# Recognition of a Paenibacillus thioredoxin by a nanobody

The target was a thiol-disulfide isomerase/thioredoxin from Paenibacillus.

Target sequence: MNRIDNQQQFQDEIAQDKYTIMKFDATWCPDCKNLDRFIGDIVSEHKDKSFFAVDSEQFDTLAEKYDVRGIPSLLVFRNGQKLDHLHSKFAKTPTQIREYLNKLAVSSAGK

Starting nanobody, numbered sequentially along the chain: EVQLVESGGGLVQPGGSLRLSCAASGFTISGYYVSWVRQAPGKGLEWIGRIDDDGNTNYNPSLKSLVTISRDNSKNTLYLQMNSLRAEDTATYYCARLLIYSGSYSPNLLDGLKYWGQGTTVTVSS

The predicted pose of the binder on its target:
Amino acid sequence: MNRIDNQQQFQDEIAQDKYTIMKFDATWCPDCKNLDRFIGDIVSEHKDKSFFAVDSEQFDTLAEKYDVRGIPSLLVFRNGQKLDHLHSKFAKTPTQIREYLNKLAVSSAGK
Amino acid sequence: EVQLVESGGGLVQPGGSLRLSCAASGFTISGYYVSWVRQAPGKGLEWIGRIDDDGNTNYNPSLKSLVTISRDNSKNTLYLQMNSLRAEDTATYYCARLLIYSGSYSPNLLDGLKYWGQGTTVTVSS
């Protein structure tokens, strides 16, 4: 999973006319390390979407802006707008992540 | 803007008690992990304890018998009750909010504390 390196990259990626999933994490986060063990296979199942990891401490203004408190969290963007938020207590297992992403509808409202 | 303002410090005699307040603005205190931290003159920061977003408290084991953390959500305010104060409890007391947490784990010592108040000074002296 590619990581966000700077603020402009974050803004450019969320602006795309496709689902962009931002995984907010931190290097010290045990649940984030556990998620990283299995998330790669799930990402490969969803090639219609873009996936990026965002360090919440490096990008603390983004974490605050988008109400990221518990980590890991998956935030869904399209056309510059936050569309949905999978809170950390629901982002623990492969089943939870797969079910969430499989249910995520592709909206054509911005086309 | 996220702000934390401590109050209630002052001069207190050994053996006395004191309650410090931390008024929060720019966020709802019951939605976050908030800690009390102190710094004695010429010393490093010492974590006292925290209250979690669900109201559970955790304390530094060396201070657990002397302190109680509580909050009043209607006033958006955190409290630190201190009892049986000693000269060694002379310090500047801060409240500080975590930016983020991971399940029940947090860097509940000093790591991850993003927003700090200005501090309130407690002097324990006869």

None of these binders was made or assayed; all structures and binding effects are predictions.

## CDR3, CDR1 and the target's loops

The first round made the swap Gly103Glu in the binder's CDR3. The glycine had no assignable contacts, because the starting design lacked a reliable pose. The swap was predicted to be strongly advantageous and was kept. Glu103 hydrogen-bonded to target Ser88 and lay against Lys89 and Lys92, while its backbone bonded to target Asp31. An acid beside these lysines probably helped to locate the loop, and replacing glycine may also have stiffened it.

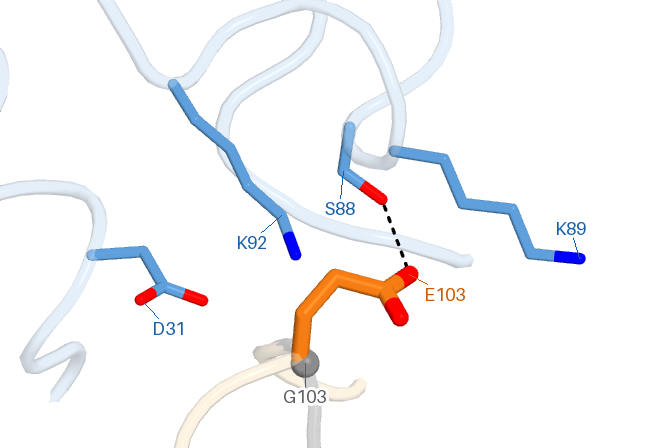
Gly103Glu, with the old residue in gray, the new one in orange, and target Asp31, Ser88, Lys89 and Lys92 in blue. Throughout, dashed lines are the polar contacts of just the one model drawn; only those that persist from model to model count as bonds in the text.

Round 2 combined Gly31Asp in CDR1 with Tyr101Trp in CDR3. The Gly31 backbone had bonded to target Arg69; Tyr101 had rested on target Arg69 and Gly70, pairing its backbone with those of Arg69 and Ile71. Predicted to be advantageous, the pair gave the new best design so far. Binder Asp31 formed a salt bridge with Arg69, and Trp101 kept the packing and the Ile71 bond. Binder Tyr32 gained a hydrogen bond to target Asp67, and Asp53 and Asp54 of CDR2 gained salt bridges to target Lys89. Better charge pairing plausibly helped, though neither swap could be credited alone.

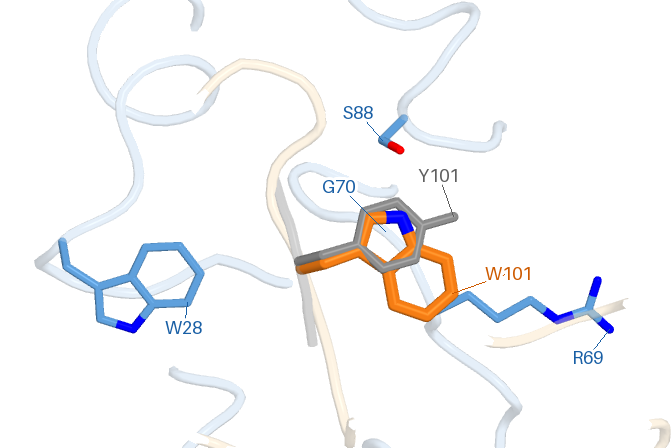
Tyr101Trp beside target Trp28, Arg69, Gly70 and Ser88.

## Around target Pro30, Asp31 and Arg69

Round 3 tried Ser104Gly, removing a serine that had bonded to target Asp31 through both side chain and backbone. It was predicted to be strongly damaging and was dropped. Gly104 made no lasting contact with the target. The hydroxyl was probably an important partner for the target's carboxylate, and glycine may also have loosened the loop.

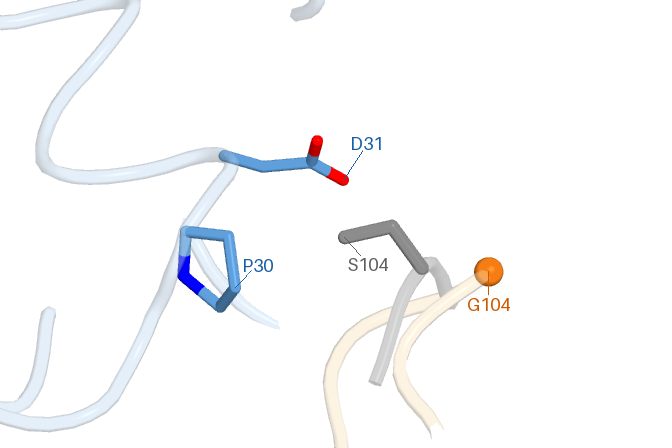
Ser104Gly with target Pro30 and Asp31.

In round 4, Ser104Gly returned with Tyr105Glu, which replaced a ring resting on target Pro30. Against the best design so far, this too was predicted to be strongly damaging. Gly104 retained the backbone bond to target Asp31, while Glu105 only grazed Pro30. Losing the serine could have explained the result, leaving the glutamate's effect unknown.

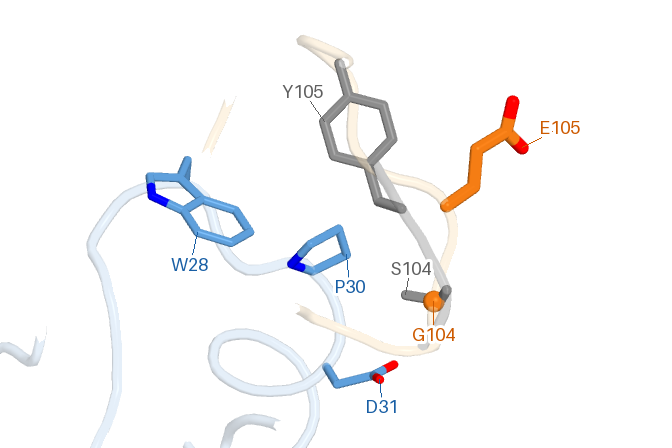
Ser104Gly and Tyr105Glu near target Trp28, Pro30 and Asp31.

Round 5 paired Trp101Tyr with Glu103Asp. Trp101 had covered target Arg69 and Gly70; Glu103 had bonded to target Ser88, touched Lys89 and formed a salt bridge with Lys92, despite the like charge of target Asp31 nearby. The pair was predicted to be damaging and was discarded. Tyr101 kept the packing, and Asp103 still engaged Ser88 and Lys92. However, CDR1 lost its salt bridge to target Arg69 and its hydrogen bond to Asp67, so the cost may have arisen in the neighboring loop.

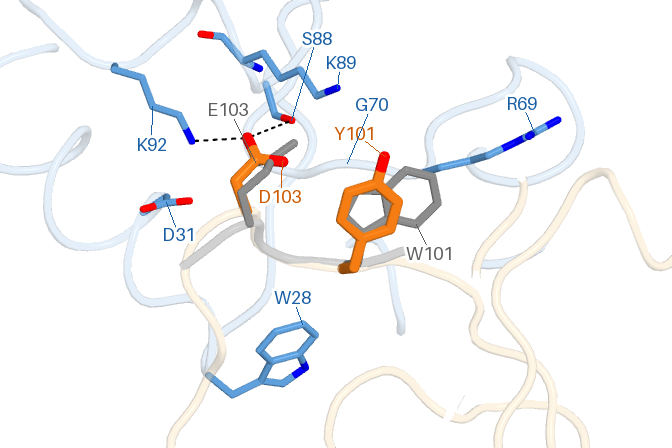
Glu103Asp and Trp101Tyr among target Asp31, Arg69, Gly70, Ser88, Lys89 and Lys92.

Tyr32Ser and Ser104Tyr came in round 6. Tyr32 had bonded to target Asp67 and leaned on Arg69, and Ser104 had held target Asp31. The combination was predicted to be strongly damaging, and no dependable pose emerged. A tyrosine may have been too bulky for the serine's place, although the ring removed from CDR1 could also have mattered.

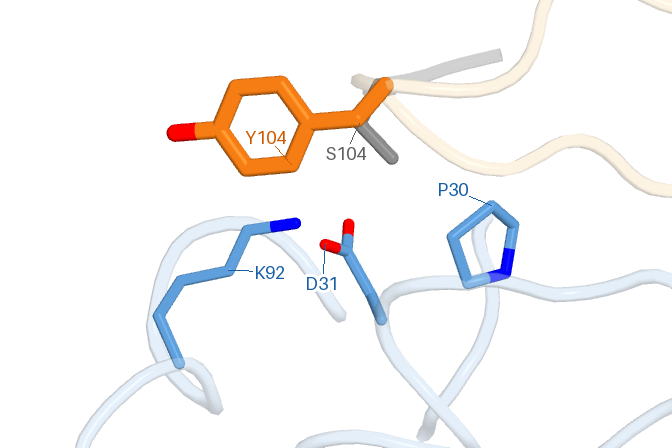
Ser104Tyr with target Pro30, Asp31 and Lys92.

Round 7 made Trp101Gly and Ser104Gly, stripping away the ring over target Arg69 and Gly70 and the hydroxyl facing target Asp31. This was predicted to be strongly damaging. The binder could not be placed with confidence. Ser104Gly had already been costly alone, and another glycine presumably made CDR3 still more mobile.

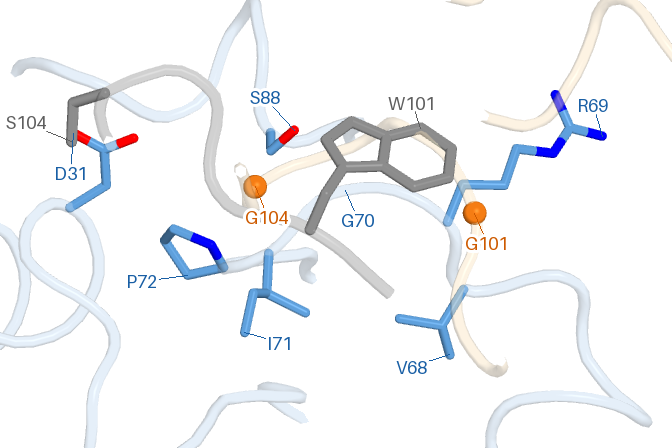
Trp101Gly and Ser104Gly, overlaid on the earlier design's pose, with target Asp31, Arg69, Gly70 and Ile71.

## The Trp28–Ile71 patch and its polar surroundings

Round 8 introduced Ile100Leu and Ser104Phe. Ile100 had nestled against target Trp28, Ser56 and Ile71, while Ser104 had bonded to target Asp31. The swaps were predicted to be strongly damaging, leaving no credible complex. Phenylalanine offered no hydroxyl to the carboxylate, a likely cause that obscured any effect of leucine.

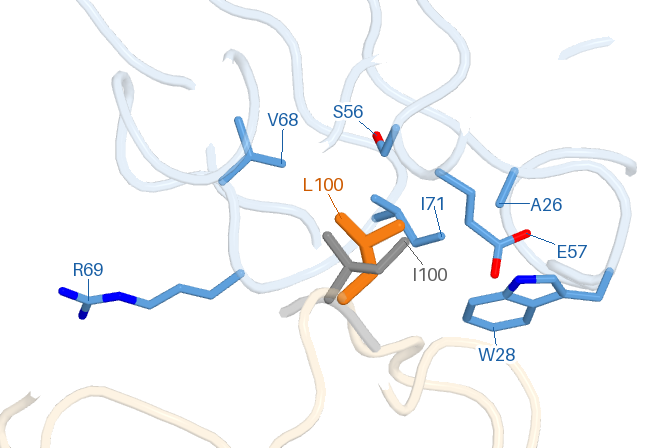
Ile100Leu among target Trp28, Ser56, Val68 and Ile71.

Round 9 combined Arg97Trp with Ile100Asn. Arg97 had formed a salt bridge with Glu64 on a target helix, and Ile100 had occupied the largely nonpolar patch at target Trp28 and Ile71. Predicted to be strongly damaging, the pair yielded no trustworthy pose. The lost charge pair, a polar amide on that patch, or both could have been responsible.

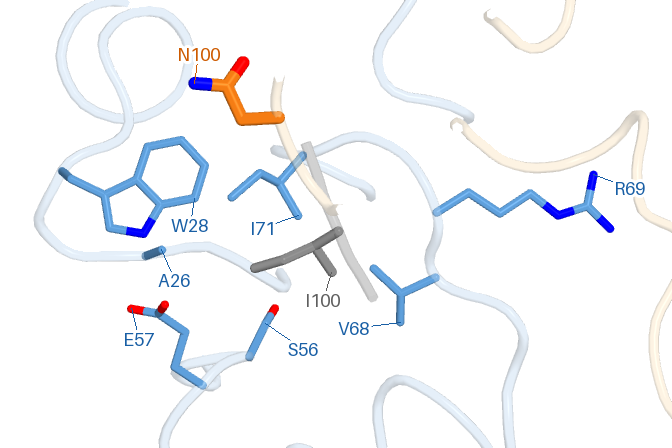
Ile100Asn, superimposed on the earlier design's pose, with target Trp28, Ser56, Val68 and Ile71.

In round 10, Trp101Tyr changed the ring on target Arg69 and Gly70, and Glu103Ser removed the acid serving target Ser88 and Lys92. Together they were predicted to be strongly damaging, and the binder's position became uncertain. Tyr101 had fared less badly alongside Asp103 in round 5, suggesting that negative charge at position 103 mattered.

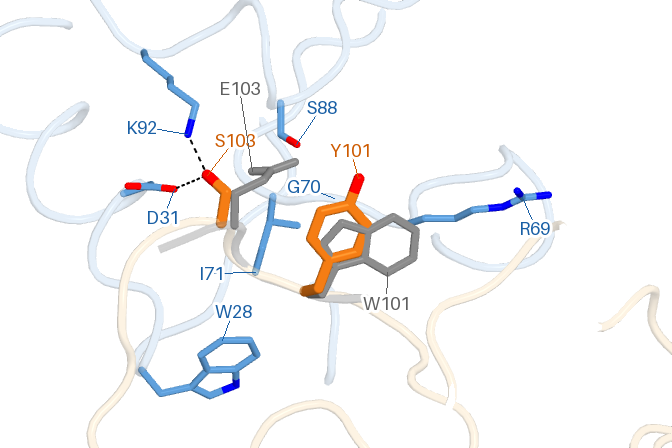
Glu103Ser and Trp101Tyr with target Arg69, Gly70, Ile71, Ser88 and Lys92.

Round 11 shortened two side chains through Ile100Val and Glu103Asp. The isoleucine had touched target Trp28, Ser56 and Ile71, and the glutamate target Ser88, Lys89 and Lys92. The pair was predicted to be tolerated, making essentially no difference, so the best design so far stood. Val100 kept the old partners and added target Val68 and Arg69, while Asp103 preserved the Ser88 bond and the Lys92 salt bridge. Conserving each position's chemistry may have sufficed, or a gain and a loss may have cancelled.

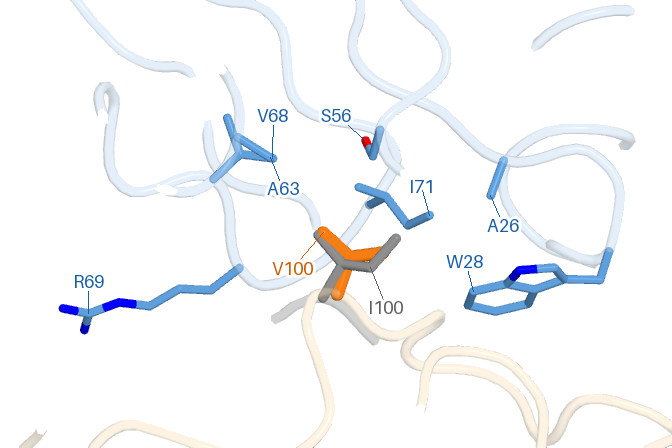
Ile100Val against target Trp28, Ser56, Val68, Arg69 and Ile71.

Round 12 brought Tyr32His, at the contact with target Asp67 and Arg69, and Glu103Met, at the salt bridge with target Lys92. This variant was predicted to be strongly damaging and had no well-defined pose. Methionine had roughly glutamate's length without its charge, which fitted a need for an acid, though histidine may have shared the blame.

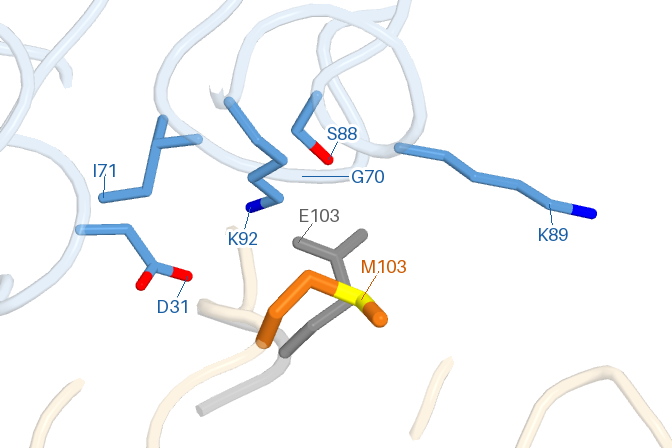
Glu103Met beside target Asp31, Ser88, Lys89 and Lys92.

## The Glu64 helix and the Trp28 loop

Arg97Gln stood alone in round 13, neutralizing the binder's salt-bridge partner for target Glu64. It was predicted to be damaging and was not kept. Gln97 found no stable contact, and binder Leu99 lost its packing against target Asp60 and Ala63. The arginine therefore seemed to help hold the base of CDR3 against this acidic helix.

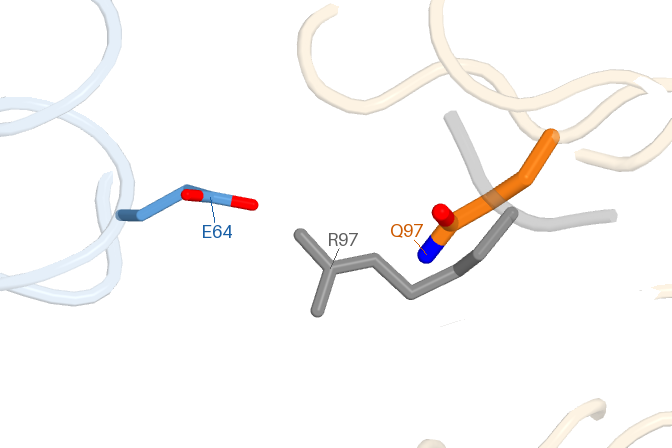
Arg97Gln opposite target Glu64.

Round 14 made Ser102Thr, adding a methyl group to a serine that had touched target Trp28 and bonded to target Asp31. The swap was predicted to be strongly damaging. Thr102 kept both interactions and also reached target Pro30, while binder Tyr105 lost Pro30, Leu99 lost target Ala63, and Tyr32 lost target Asp67. These shifts did not readily explain so large a penalty; a branched side chain may have strained a closely fitted loop.

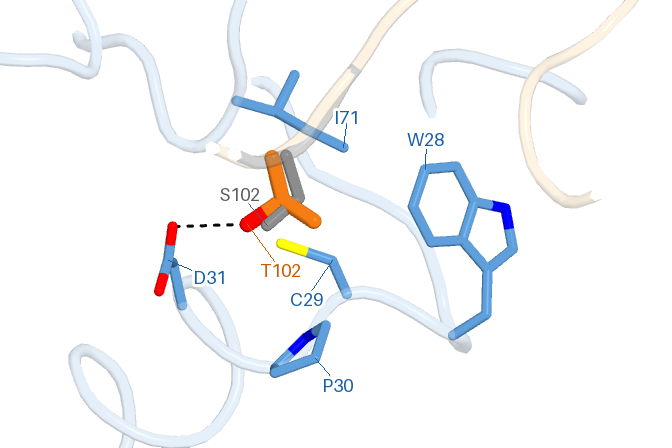
Ser102Thr with target Trp28, Cys29, Pro30, Asp31 and Ile71.

## Along CDR3 and its CDR1 flank

Round 15 applied Asp31Phe and Trp101Pro to the binder. Its Asp31 had formed a salt bridge with target Arg69, and Trp101 had covered that arginine while bonding to the backbone of target Ile71. The swaps were predicted to be strongly damaging, with no reliable placement on the target. Phenylalanine removed the charge, and proline lacked both an aromatic ring and a backbone amide hydrogen, so either could have undone the contact.

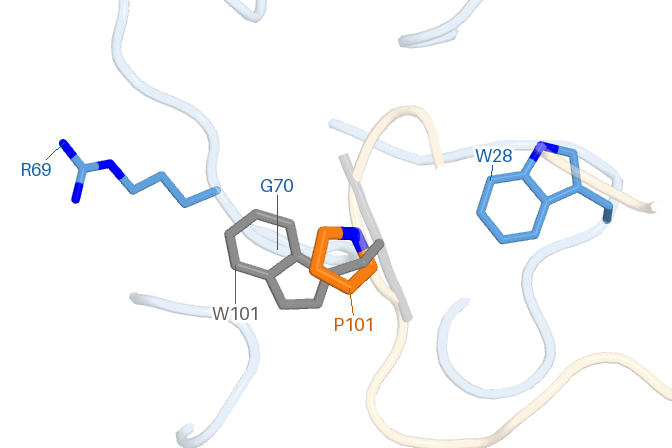
Trp101Pro near target Trp28, Arg69 and Gly70.

Tyr32Phe and Ser102Leu followed in round 16, replacing residues that had bonded to target Asp67 and Asp31, respectively. They were predicted to be strongly damaging, and no convincing complex was found. Given the threonine result, leucine was plausibly too large for position 102, besides lacking a hydroxyl; the share due to Phe32 remained unknown.

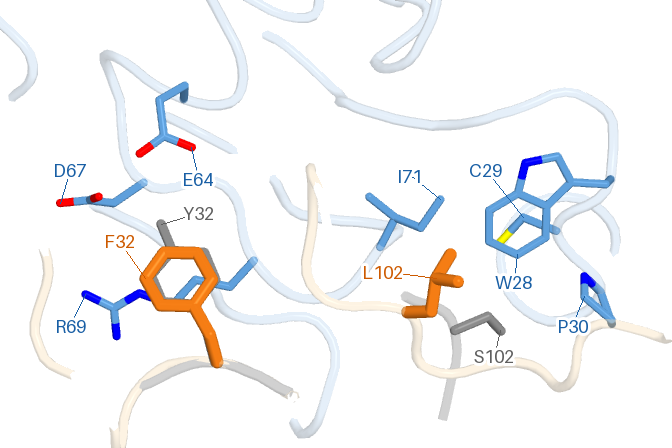
Ser102Leu and Tyr32Phe, placed on the earlier design's pose, with target Trp28, Cys29, Pro30, Asp67 and Arg69.

Round 17 joined Leu99Val to Glu103Pro. Leu99 had lain along target Asp60, Ala63 and Glu64, and Glu103 had engaged target Ser88, Lys89 and Lys92. Predicted to be strongly damaging, the pair left the pose unresolved. Proline removed the acid and may have distorted the loop, so valine could not be judged separately.

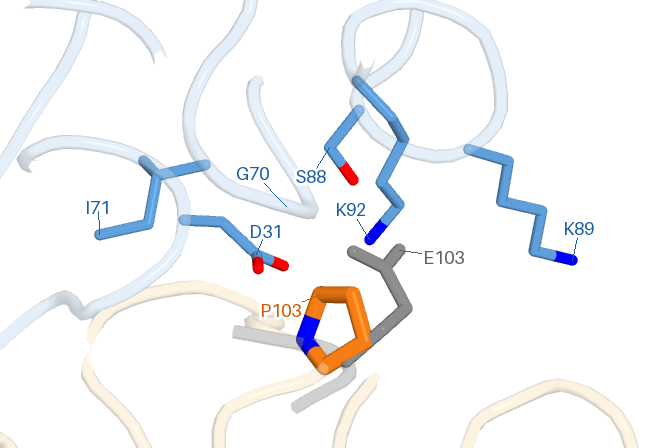
Glu103Pro with target Asp31, Ser88, Lys89 and Lys92.

Round 18 combined Ile100Val with Tyr105Lys. Ile100 had sat against target Trp28, Ser56 and Ile71, and Tyr105 against target Pro30. The pair was predicted to be advantageous and displaced the round 2 design as the best design so far. Val100 added target Val68 to its contacts, whereas Lys105 merely brushed Pro30. Binder Trp101 gained a backbone bond to target Arg69, and Ser102 reached target Cys29, although Tyr32 lost its contacts. Valine may have let the loop settle more closely, and lysine may have suited the negative charge of target Asp31, but neither swap was tried alone.

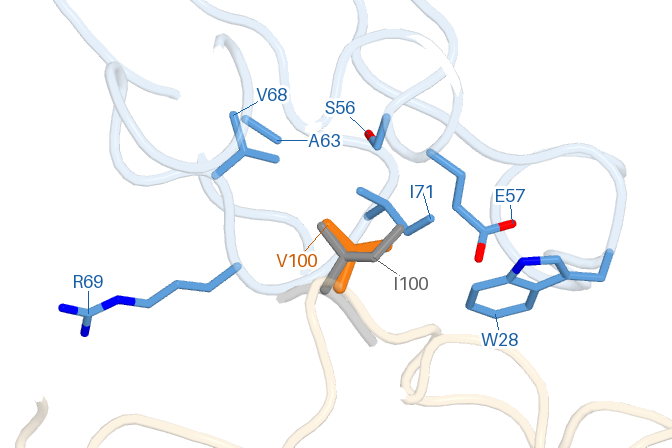
Ile100Val among target Trp28, Ser56, Glu57, Val68 and Ile71.

## The interface as a whole

The round 18 design was the best overall and was predicted to bind far better than the start. It carried Gly31Asp, Ile100Val, Tyr101Trp, Gly103Glu and Tyr105Lys.

Final sequence: EVQLVESGGGLVQPGGSLRLSCAASGFTISDYYVSWVRQAPGKGLEWIGRIDDDGNTNYNPSLKSLVTISRDNSKNTLYLQMNSLRAEDTATYYCARLLVWSESKSPNLLDGLKYWGQGTTVTVSS

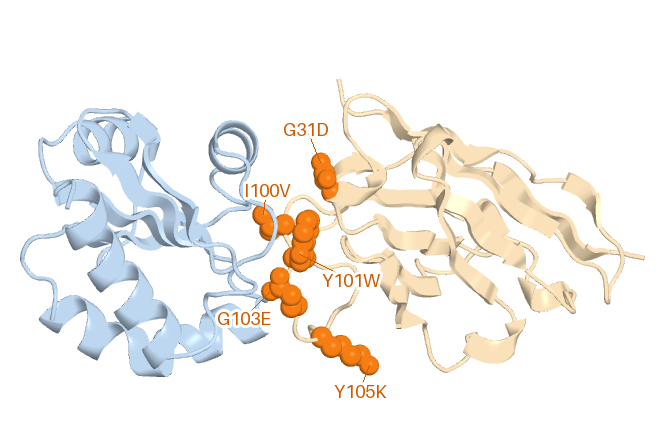
The whole final complex, with the target in pale blue, the binder in pale orange, and side chains that differ from the start as orange spheres.

The predictions favored an interface carried by CDR3. At its center, a compact nonpolar residue at binder position 100, valine or isoleucine, met target Trp28 and Ile71. An aromatic residue at 101, tryptophan in the best designs, covered target Arg69 and Gly70 and paired its backbone with that loop. Serines at 102 and 104 supplied small hydrogen-bond donors to target Asp31.

Around this center, the predictions favored complementary charges: an acid at binder position 103 for target Ser88 and Lys92, and arginine at 97 for target Glu64. In the final model, binder Asp31 also paired with target Arg69, binder Asp53 and Asp54 with target Lys89, and binder Lys114 with target Asp60, although their separate contributions were not established. The ring at binder position 105 appeared dispensable.

The clearest things to avoid, each isolated by a single swap, were threonine at 102, glycine at 103 or 104, and neutral glutamine at 97. Paired swaps also argued, less directly, against a polar residue at 100, glycine or proline at 101, other uncharged residues at 103, and bulky side chains in place of either serine.